Design review of a nanobody against a TonB-dependent receptor

The starting design was a 112-residue nanobody modelled against a patch, made mostly of loops, on a TonB-dependent outer membrane receptor from Alphaproteobacteria. Nothing was measured: all structures and outcomes here are computed predictions.

Target sequence: MVSAALPAVAGGQSTVPSQTQQIVYDIPAESLAAALKAYAEASGVQVLYETALTDGQRSAAVKGKLAPDIALQMLLAGSGLISRHTDVDAVAILPAPRAETAAAMPQVPPDARFLGALQAGLLDTLCRSDETRPGAYHVGVQFWIAPDGVVQRSALLGSTGEPRRDAALAGALGTIAIRALPPPGMGQPVTLIITPRSPAEGDECGGR

Starting nanobody: EVQLVESGGGLVQAGGSLRLSCVASGIITDDTRLAWYRQPPGNERDWVATIFGDQTRYADSVKGRFTVSRDNAKNTLYLQMNSLEPEDTATYYCWDGDRKIWGQGTLVTVSS

Folding the sequences together gives this model.
Amino acid sequence: MVSAALPAVAGGQSTVPSQTQQIVYDIPAESLAAALKAYAEASGVQVLYETALTDGQRSAAVKGKLAPDIALQMLLAGSGLISRHTDVDAVAILPAPRAETAAAMPQVPPDARFLGALQAGLLDTLCRSDETRPGAYHVGVQFWIAPDGVVQRSALLGSTGEPRRDAALAGALGTIAIRALPPPGMGQPVTLIITPRSPAEGDECGGR
Amino acid sequence: EVQLVESGGGLVQAGGSLRLSCVASGIITDDTRLAWYRQPPGNERDWVATIFGDQTRYADSVKGRFTVSRDNAKNTLYLQMNSLEPEDTATYYCWDGDRKIWGQGTLVTVSS
């Protein structure tokens, strides 16, 4: 046993990242889109997906103290969808690969690469202004994206609770630079759920 | 100010091949989002192909027949068009998606 007299106990306990930390969930069975929003708000994990993947889908109820990845896996059960991290606090929702193609696929599917680039471009843009900085609001956004990767149209799904912020977001969303091309056949729009990062993960804009 | 100049259009028989070039007066890099569009007579301008970094994308109507490429050292974007069909007849335009500028176009006519 070693104890240091200084505040510099460098070998002290480290905080487990939010992805492994258990959180209490109480998400009812509901439309999958609504359940993913509730999941994002409870977990602090951003969720990105082609909107049509959730059409006509309902989630199972998820109740209990669970790690975020486990809660999401339970939420997606029976949907034919999987999740893949695009960042420590962001996941893309994708069709489950066929067993034959899954064995041959690269580690990063093209749609996950694109959605990750979208999420990164969103953060780069939103972090440039105090009015749009993530960390204090929840909102869904949708993007219609040209084949050349340029955002053609965007929309807020509801309000952040502050009209000035809503207006600032609407203006900023159209200026996002995406450093990847959409995969062929990707449906439009794409939904992204913005939510405050878990306090354990630090500032969403810290590395920017 | 950057300008884009297309060349290589002309008359070609169905089944033939043609290579278009688009020369930029400014620097092109792997970070430049470049595309080909075409406008059939009397119709809207349609997307054909895009190149950005190591990624290429093609409209379904040209996939497998057309290949987009670039030579950054020459500031030039290319479109190799094979197995041409009369439906490919159009004015072809170069597009720089970052600078949001168009070339003046080059006419391709595919005869039966």

Numbering runs sequentially along each chain and follows no antibody scheme. The binder's CDR2 lay along target R179 to P184, with binder D54 forming a salt bridge to R113 on a target helix. Binder R33, W47, T50 and W95 gathered around target P147 and D148, while binder D31 paired with target R179. Each round made a substitution in the parent, the best design up to that point.

Round 1 changed G to V at position 97 in CDR3, where glycine had only grazed target V150. Introducing valine raised the predicted affinity, and it was carried forward. It packed against target D148, while binder R33 stopped doing so. The branched side chain probably filled space that glycine had left open.

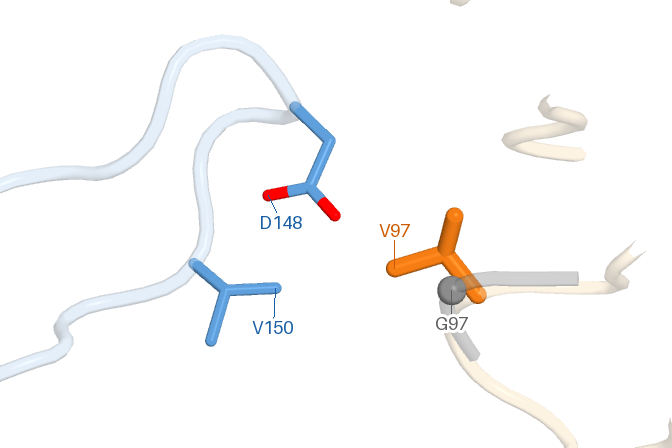
G to V at binder position 97 beside target D148 and V150, with the old residue gray, the new one orange and the target's residues blue. The close-ups each come from a single predicted structure, whose polar contacts are dashed; the discussion ignores those that don't recur across predictions.

Round 2 changed R to F at position 57 in CDR2. The arginine had hydrogen-bonded to the backbone of target L181 and P182 and rested against L181 and P184. With phenylalanine, the modelled interaction was strongly disfavored, and the parent stood. No reliable pose emerged, though a rigid ring may fit poorly beside this proline-rich stretch.

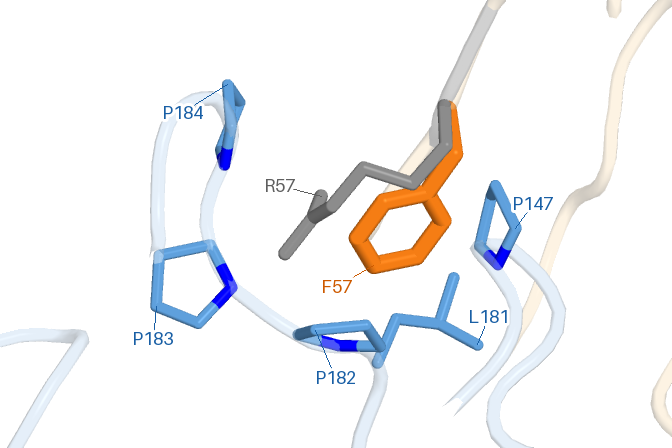
R to F at position 57, overlaid on the parent's pose near target P147 and L181 to P184.

Round 3 changed F to E at position 52 in CDR2, whose ring had lain across target R179, A180 and L181. This greatly weakened predicted binding and was dropped. The binder could not be placed with confidence, plausibly because a charge had entered a site suited to nonpolar packing.

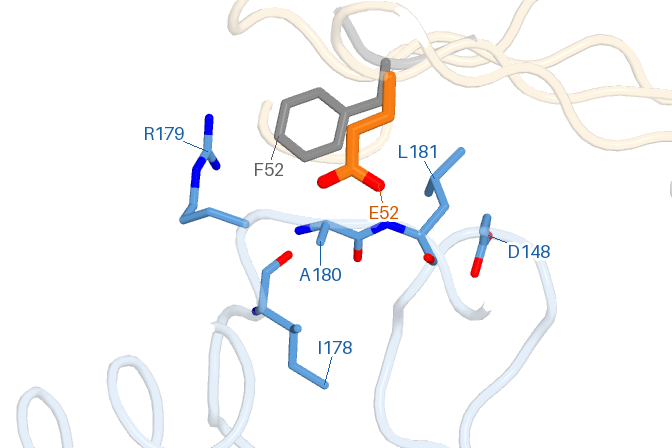
F to E at position 52, overlaid on the parent's pose near target R179, A180 and L181.

Round 4 changed D to T at position 31 in CDR1, which had held target R179 through a salt bridge and a backbone hydrogen bond. Relative to the parent, threonine was predicted to disfavor complex formation, so aspartate stayed. Threonine only brushed R179, suggesting that the negative charge helped hold CDR1 against it.

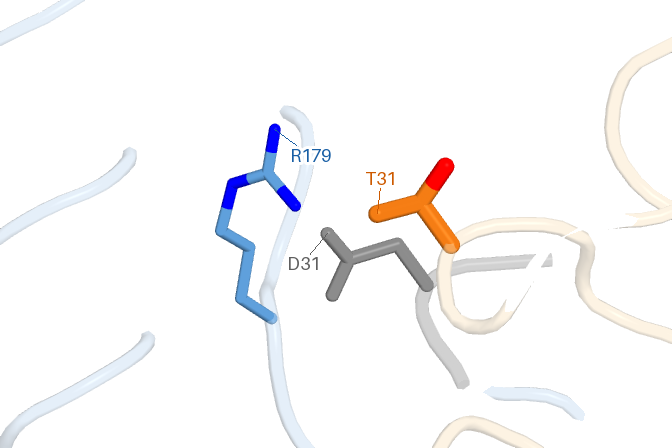
D to T at position 31 beside target R179.

Round 5 changed D to Y at position 98 in CDR3, previously in marginal contact with target R179. The prediction flagged this variant as probably much looser than the parent, and it was set aside. It gave no dependable pose. The faint original contact does not explain so large a loss, although charge attraction or added bulk may have mattered.

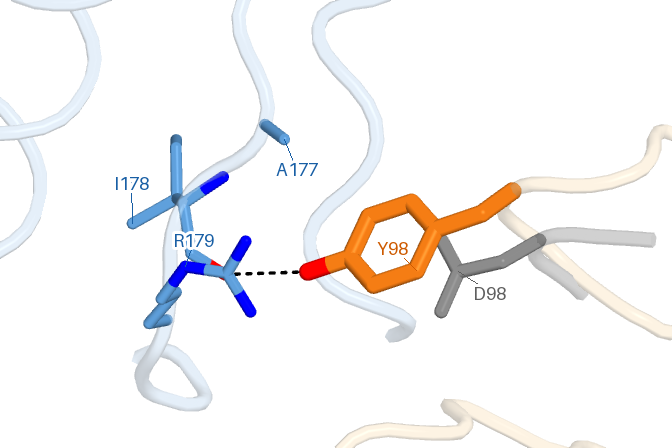
D to Y at position 98 near target A177, I178 and R179.

Round 6 changed R to E at position 57, replacing the arginine that bonded to the backbone of target L181 and P182. In silico this looked like a downgrade, and it was not kept. Glutamate still packed against target L181 and P184 but lost those bonds. Target D148 gained a hydrogen bond from binder W95 and lost its backbone bond with binder R33. An acid probably sits poorly near backbone carbonyl oxygens.

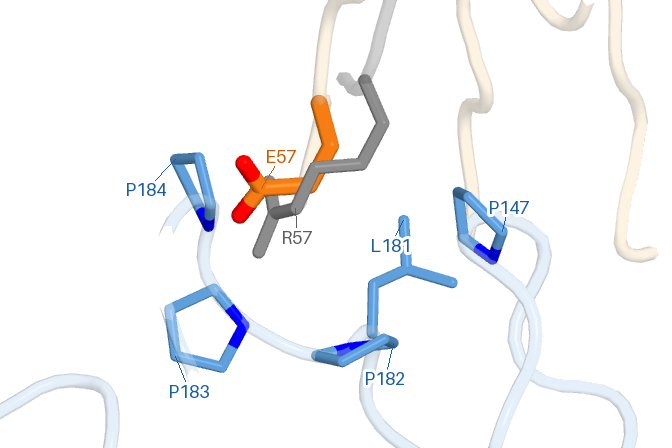
R to E at position 57 near target P147 and L181 to P184.

Round 7 changed T to S at position 50 in CDR2, where threonine had touched target D148 and L181. Introducing serine raised the computed affinity, making this the new parent. Serine kept the L181 contact and hydrogen-bonded to the backbone of target P147. Here too, D148 traded its bond with binder R33 for one with W95. Removing the methyl group may have let the hydroxyl settle closer to the loop.

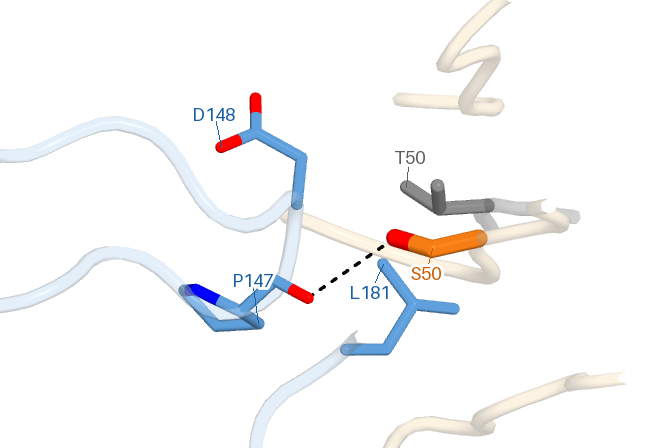
T to S at position 50 among target P147, D148 and L181.

Round 8 changed R to K at position 33 in CDR1. The arginine had bonded to the backbone of target G149, close to the like charge of target R179. With lysine, the predicted interaction was essentially unaffected, and the parent stayed. Lysine bonded to the backbone of target I178 and touched L181, while binder S50 lost its bond to P147. Either long, basic side chain apparently could find a backbone partner.

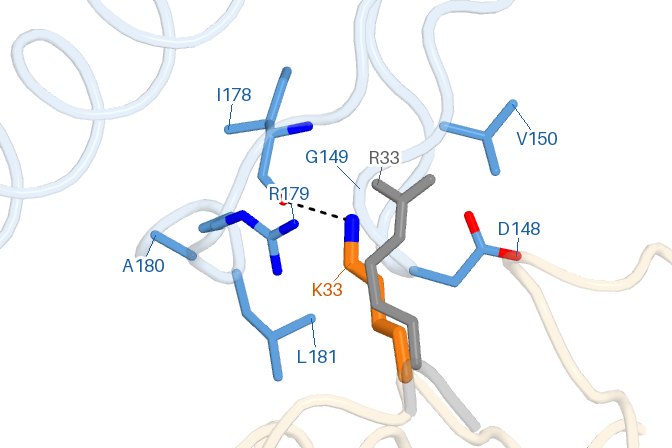
R to K at position 33 near target G149, I178, R179 and L181.

Round 9 changed R to S at position 57, shortening the side chain that reached target L181, P182 and P184. This left predicted binding about unchanged and was not adopted. Serine merely skimmed those residues. Arginine's hydrogen bonds therefore seemed dispensable, and the earlier losses here more likely reflected what phenylalanine and glutamate brought in.

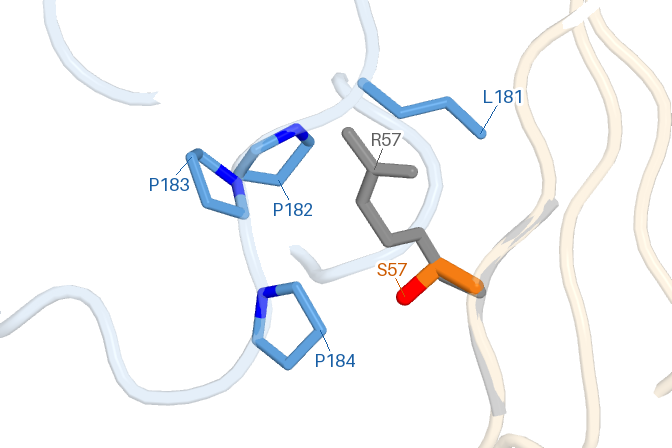
R to S at position 57 beside target L181 to P184.

Round 10 changed F to L at position 52, where the ring had covered target R179, A180 and L181. Relative to the parent, leucine seemed to favor complex formation in the model, and it was carried forward. It covered the same residues, and binder R33 gained contact with target A177. A smaller hydrophobic group may have let the surfaces fit more closely.

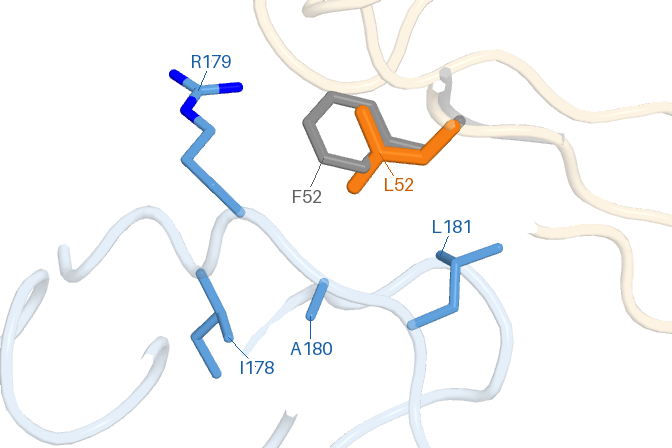
F to L at position 52 against target I178 to L181.

Round 11 changed R to F at position 57 in the updated parent, whose arginine still engaged target L181, P182 and P184. The variant was flagged as probably far looser in the prediction and was discarded. The pose shifted, phenylalanine found no lasting contact, and binder R33 left target A177. Again the ring appeared hard to accommodate.

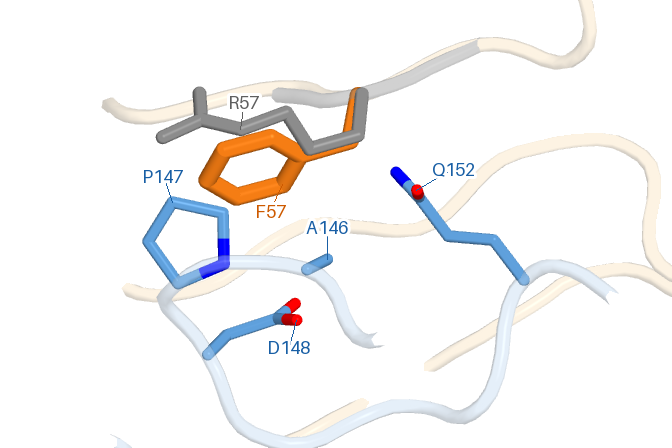
R to F at position 57, with the parent overlaid on the new pose near target A146, P147, D148 and Q152.

Round 12 changed R to I at position 33, which had bonded to the backbone of target G149 and touched A177. Computationally this was a step down, so arginine remained. Isoleucine packed against target R179, binder S50 exchanged its P147 bond for contact with D148, and binder Q55 lost touch with target A180. Losing a hydrogen-bond donor probably outweighed any relief from repulsion by R179.

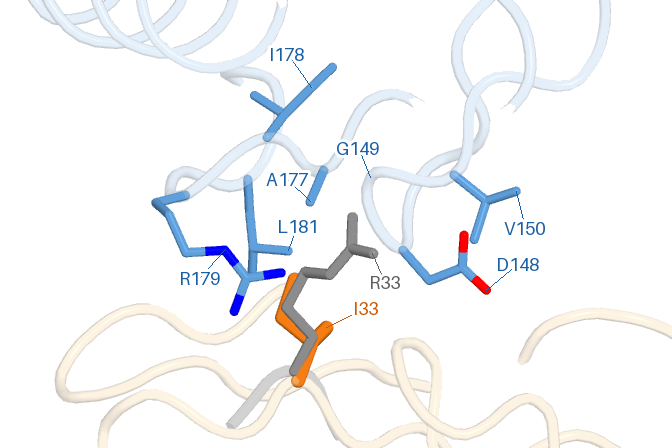
R to I at position 33 near target G149, A177 and R179.

Round 13 changed Q to E at position 55 in CDR2. Glutamine had rested against target R113, A180 and L181 and bonded to the L181 backbone. Introducing glutamate lowered the expected affinity, and it was dropped. It kept the backbone bond and formed a salt bridge with R113, but its packing disappeared, as did binder D54's bridge to R113 and binder R33's contact with A177. The neighboring acids may have competed for one partner.

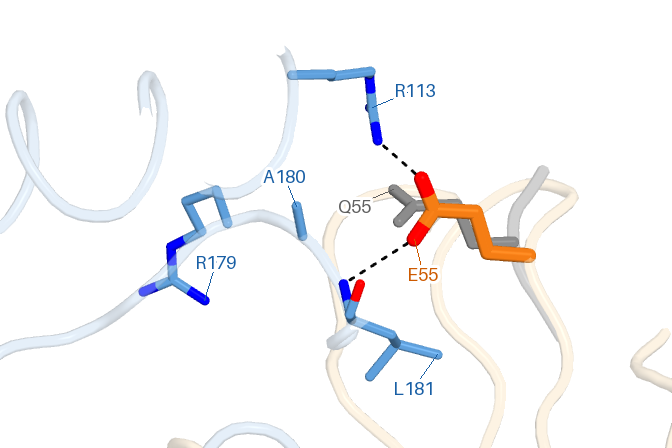
Q to E at position 55 near target R113, A180 and L181.

Round 14 changed L to D at position 52, where leucine had sat on target R179, A180 and L181. With aspartate, the computed interaction was heavily disfavored, and leucine stayed. No trustworthy pose was found. As with glutamate, the likely cost was burying a charge while giving up hydrophobic contact.

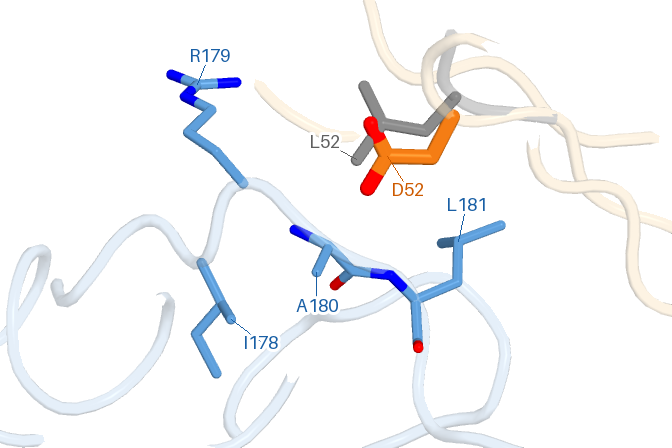
L to D at position 52, overlaid on the parent's pose near target I178 to L181.

Round 15 changed T to I at position 56, a CDR2 residue without consistent target contact. This left modelled binding much the same and was not retained. Isoleucine also stayed clear of the target, which probably explains the small effect, although binder R33 lost its contact with target A177.

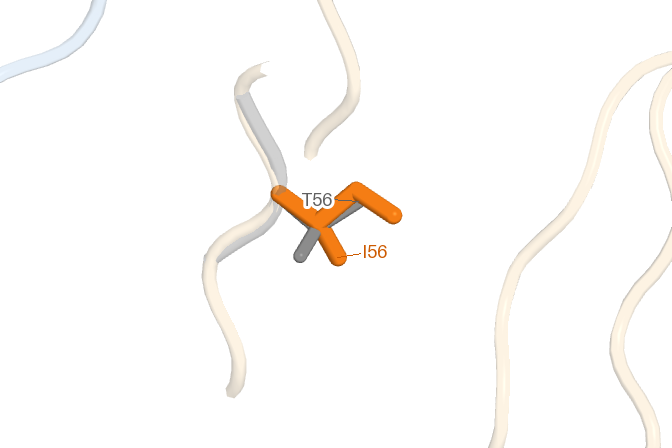
T to I at position 56, with no target residue near enough to draw.

Round 16 changed W to L at position 95 in CDR3, where tryptophan had hydrogen-bonded to target D148. Checked in silico, it looked like a downgrade, and tryptophan was kept. Leucine hardly reached D148. Binder R33 shifted its packing from target A177 to G149, and binder S50 swapped its P147 bond for contact with D148. The indole probably supplied both a donor and a shape that leucine lacked.

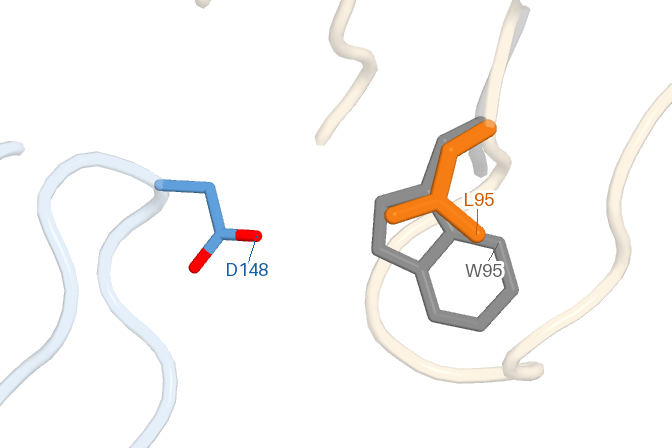
W to L at position 95 beside target D148.

Round 17 changed S to M at position 50, where serine had bonded to the backbone of target P147 and touched L181. Introducing methionine sharply lowered the predicted affinity, and serine stayed. Methionine packed against D148 and L181 without the P147 bond. Binder Y37 lost its hydrogen bond to D148, and binder R33 left A177 and bonded to the D148 backbone. The longer side chain probably crowded this polar cluster.

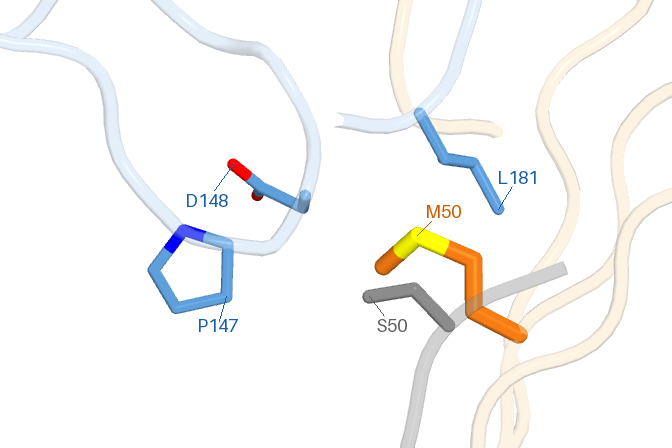
S to M at position 50 among target P147, D148 and L181.

The best design overall came from round 10 and combined G to V at position 97, T to S at position 50 and F to L at position 52. It was predicted to be far better than the start, with moderate confidence in its interface.

Final nanobody: EVQLVESGGGLVQAGGSLRLSCVASGIITDDTRLAWYRQPPGNERDWVASILGDQTRYADSVKGRFTVSRDNAKNTLYLQMNSLEPEDTATYYCWDVDRKIWGQGTLVTVSS

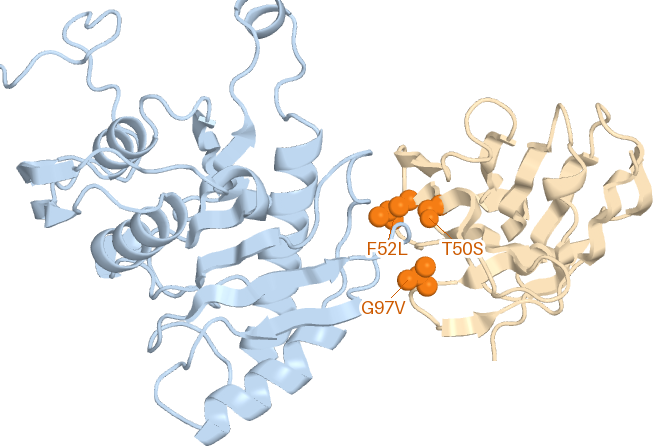
The final complex, with the target pale blue, the binder pale orange and the side chains that differ from the start as orange spheres.

The predictions favor a binder that fits closely against two target loops. At target P147 to V150, they favor a small hydroxyl side chain at binder position 50, tryptophan at 95 to bond with D148, and a compact hydrophobic residue at 97, where valine finally touched both D148 and V150. Binder framework residues Y37 and W47 also met this loop but were never varied.

Along target A177 to P184, they favor a hydrophobic residue at binder position 52, with leucine ahead of phenylalanine, and a long basic side chain at 33 that can reach the target backbone. Aspartates at binder 31 and 98 suited the area around target R179, although in the final model only D98 made the salt bridge and D31 kept a backbone hydrogen bond. Near target R113, neutral glutamine at binder 55 was preferred beside D54. Binder position 57 tolerated serine, and 56 tolerated isoleucine.

The predictions argue most strongly against acids at binder position 52, methionine at 50, phenylalanine at 57 and tyrosine at 98. They also disfavor glutamate at 55 or 57, threonine at 31, and aliphatic replacements for the hydrogen-bond donors at 33 and 95.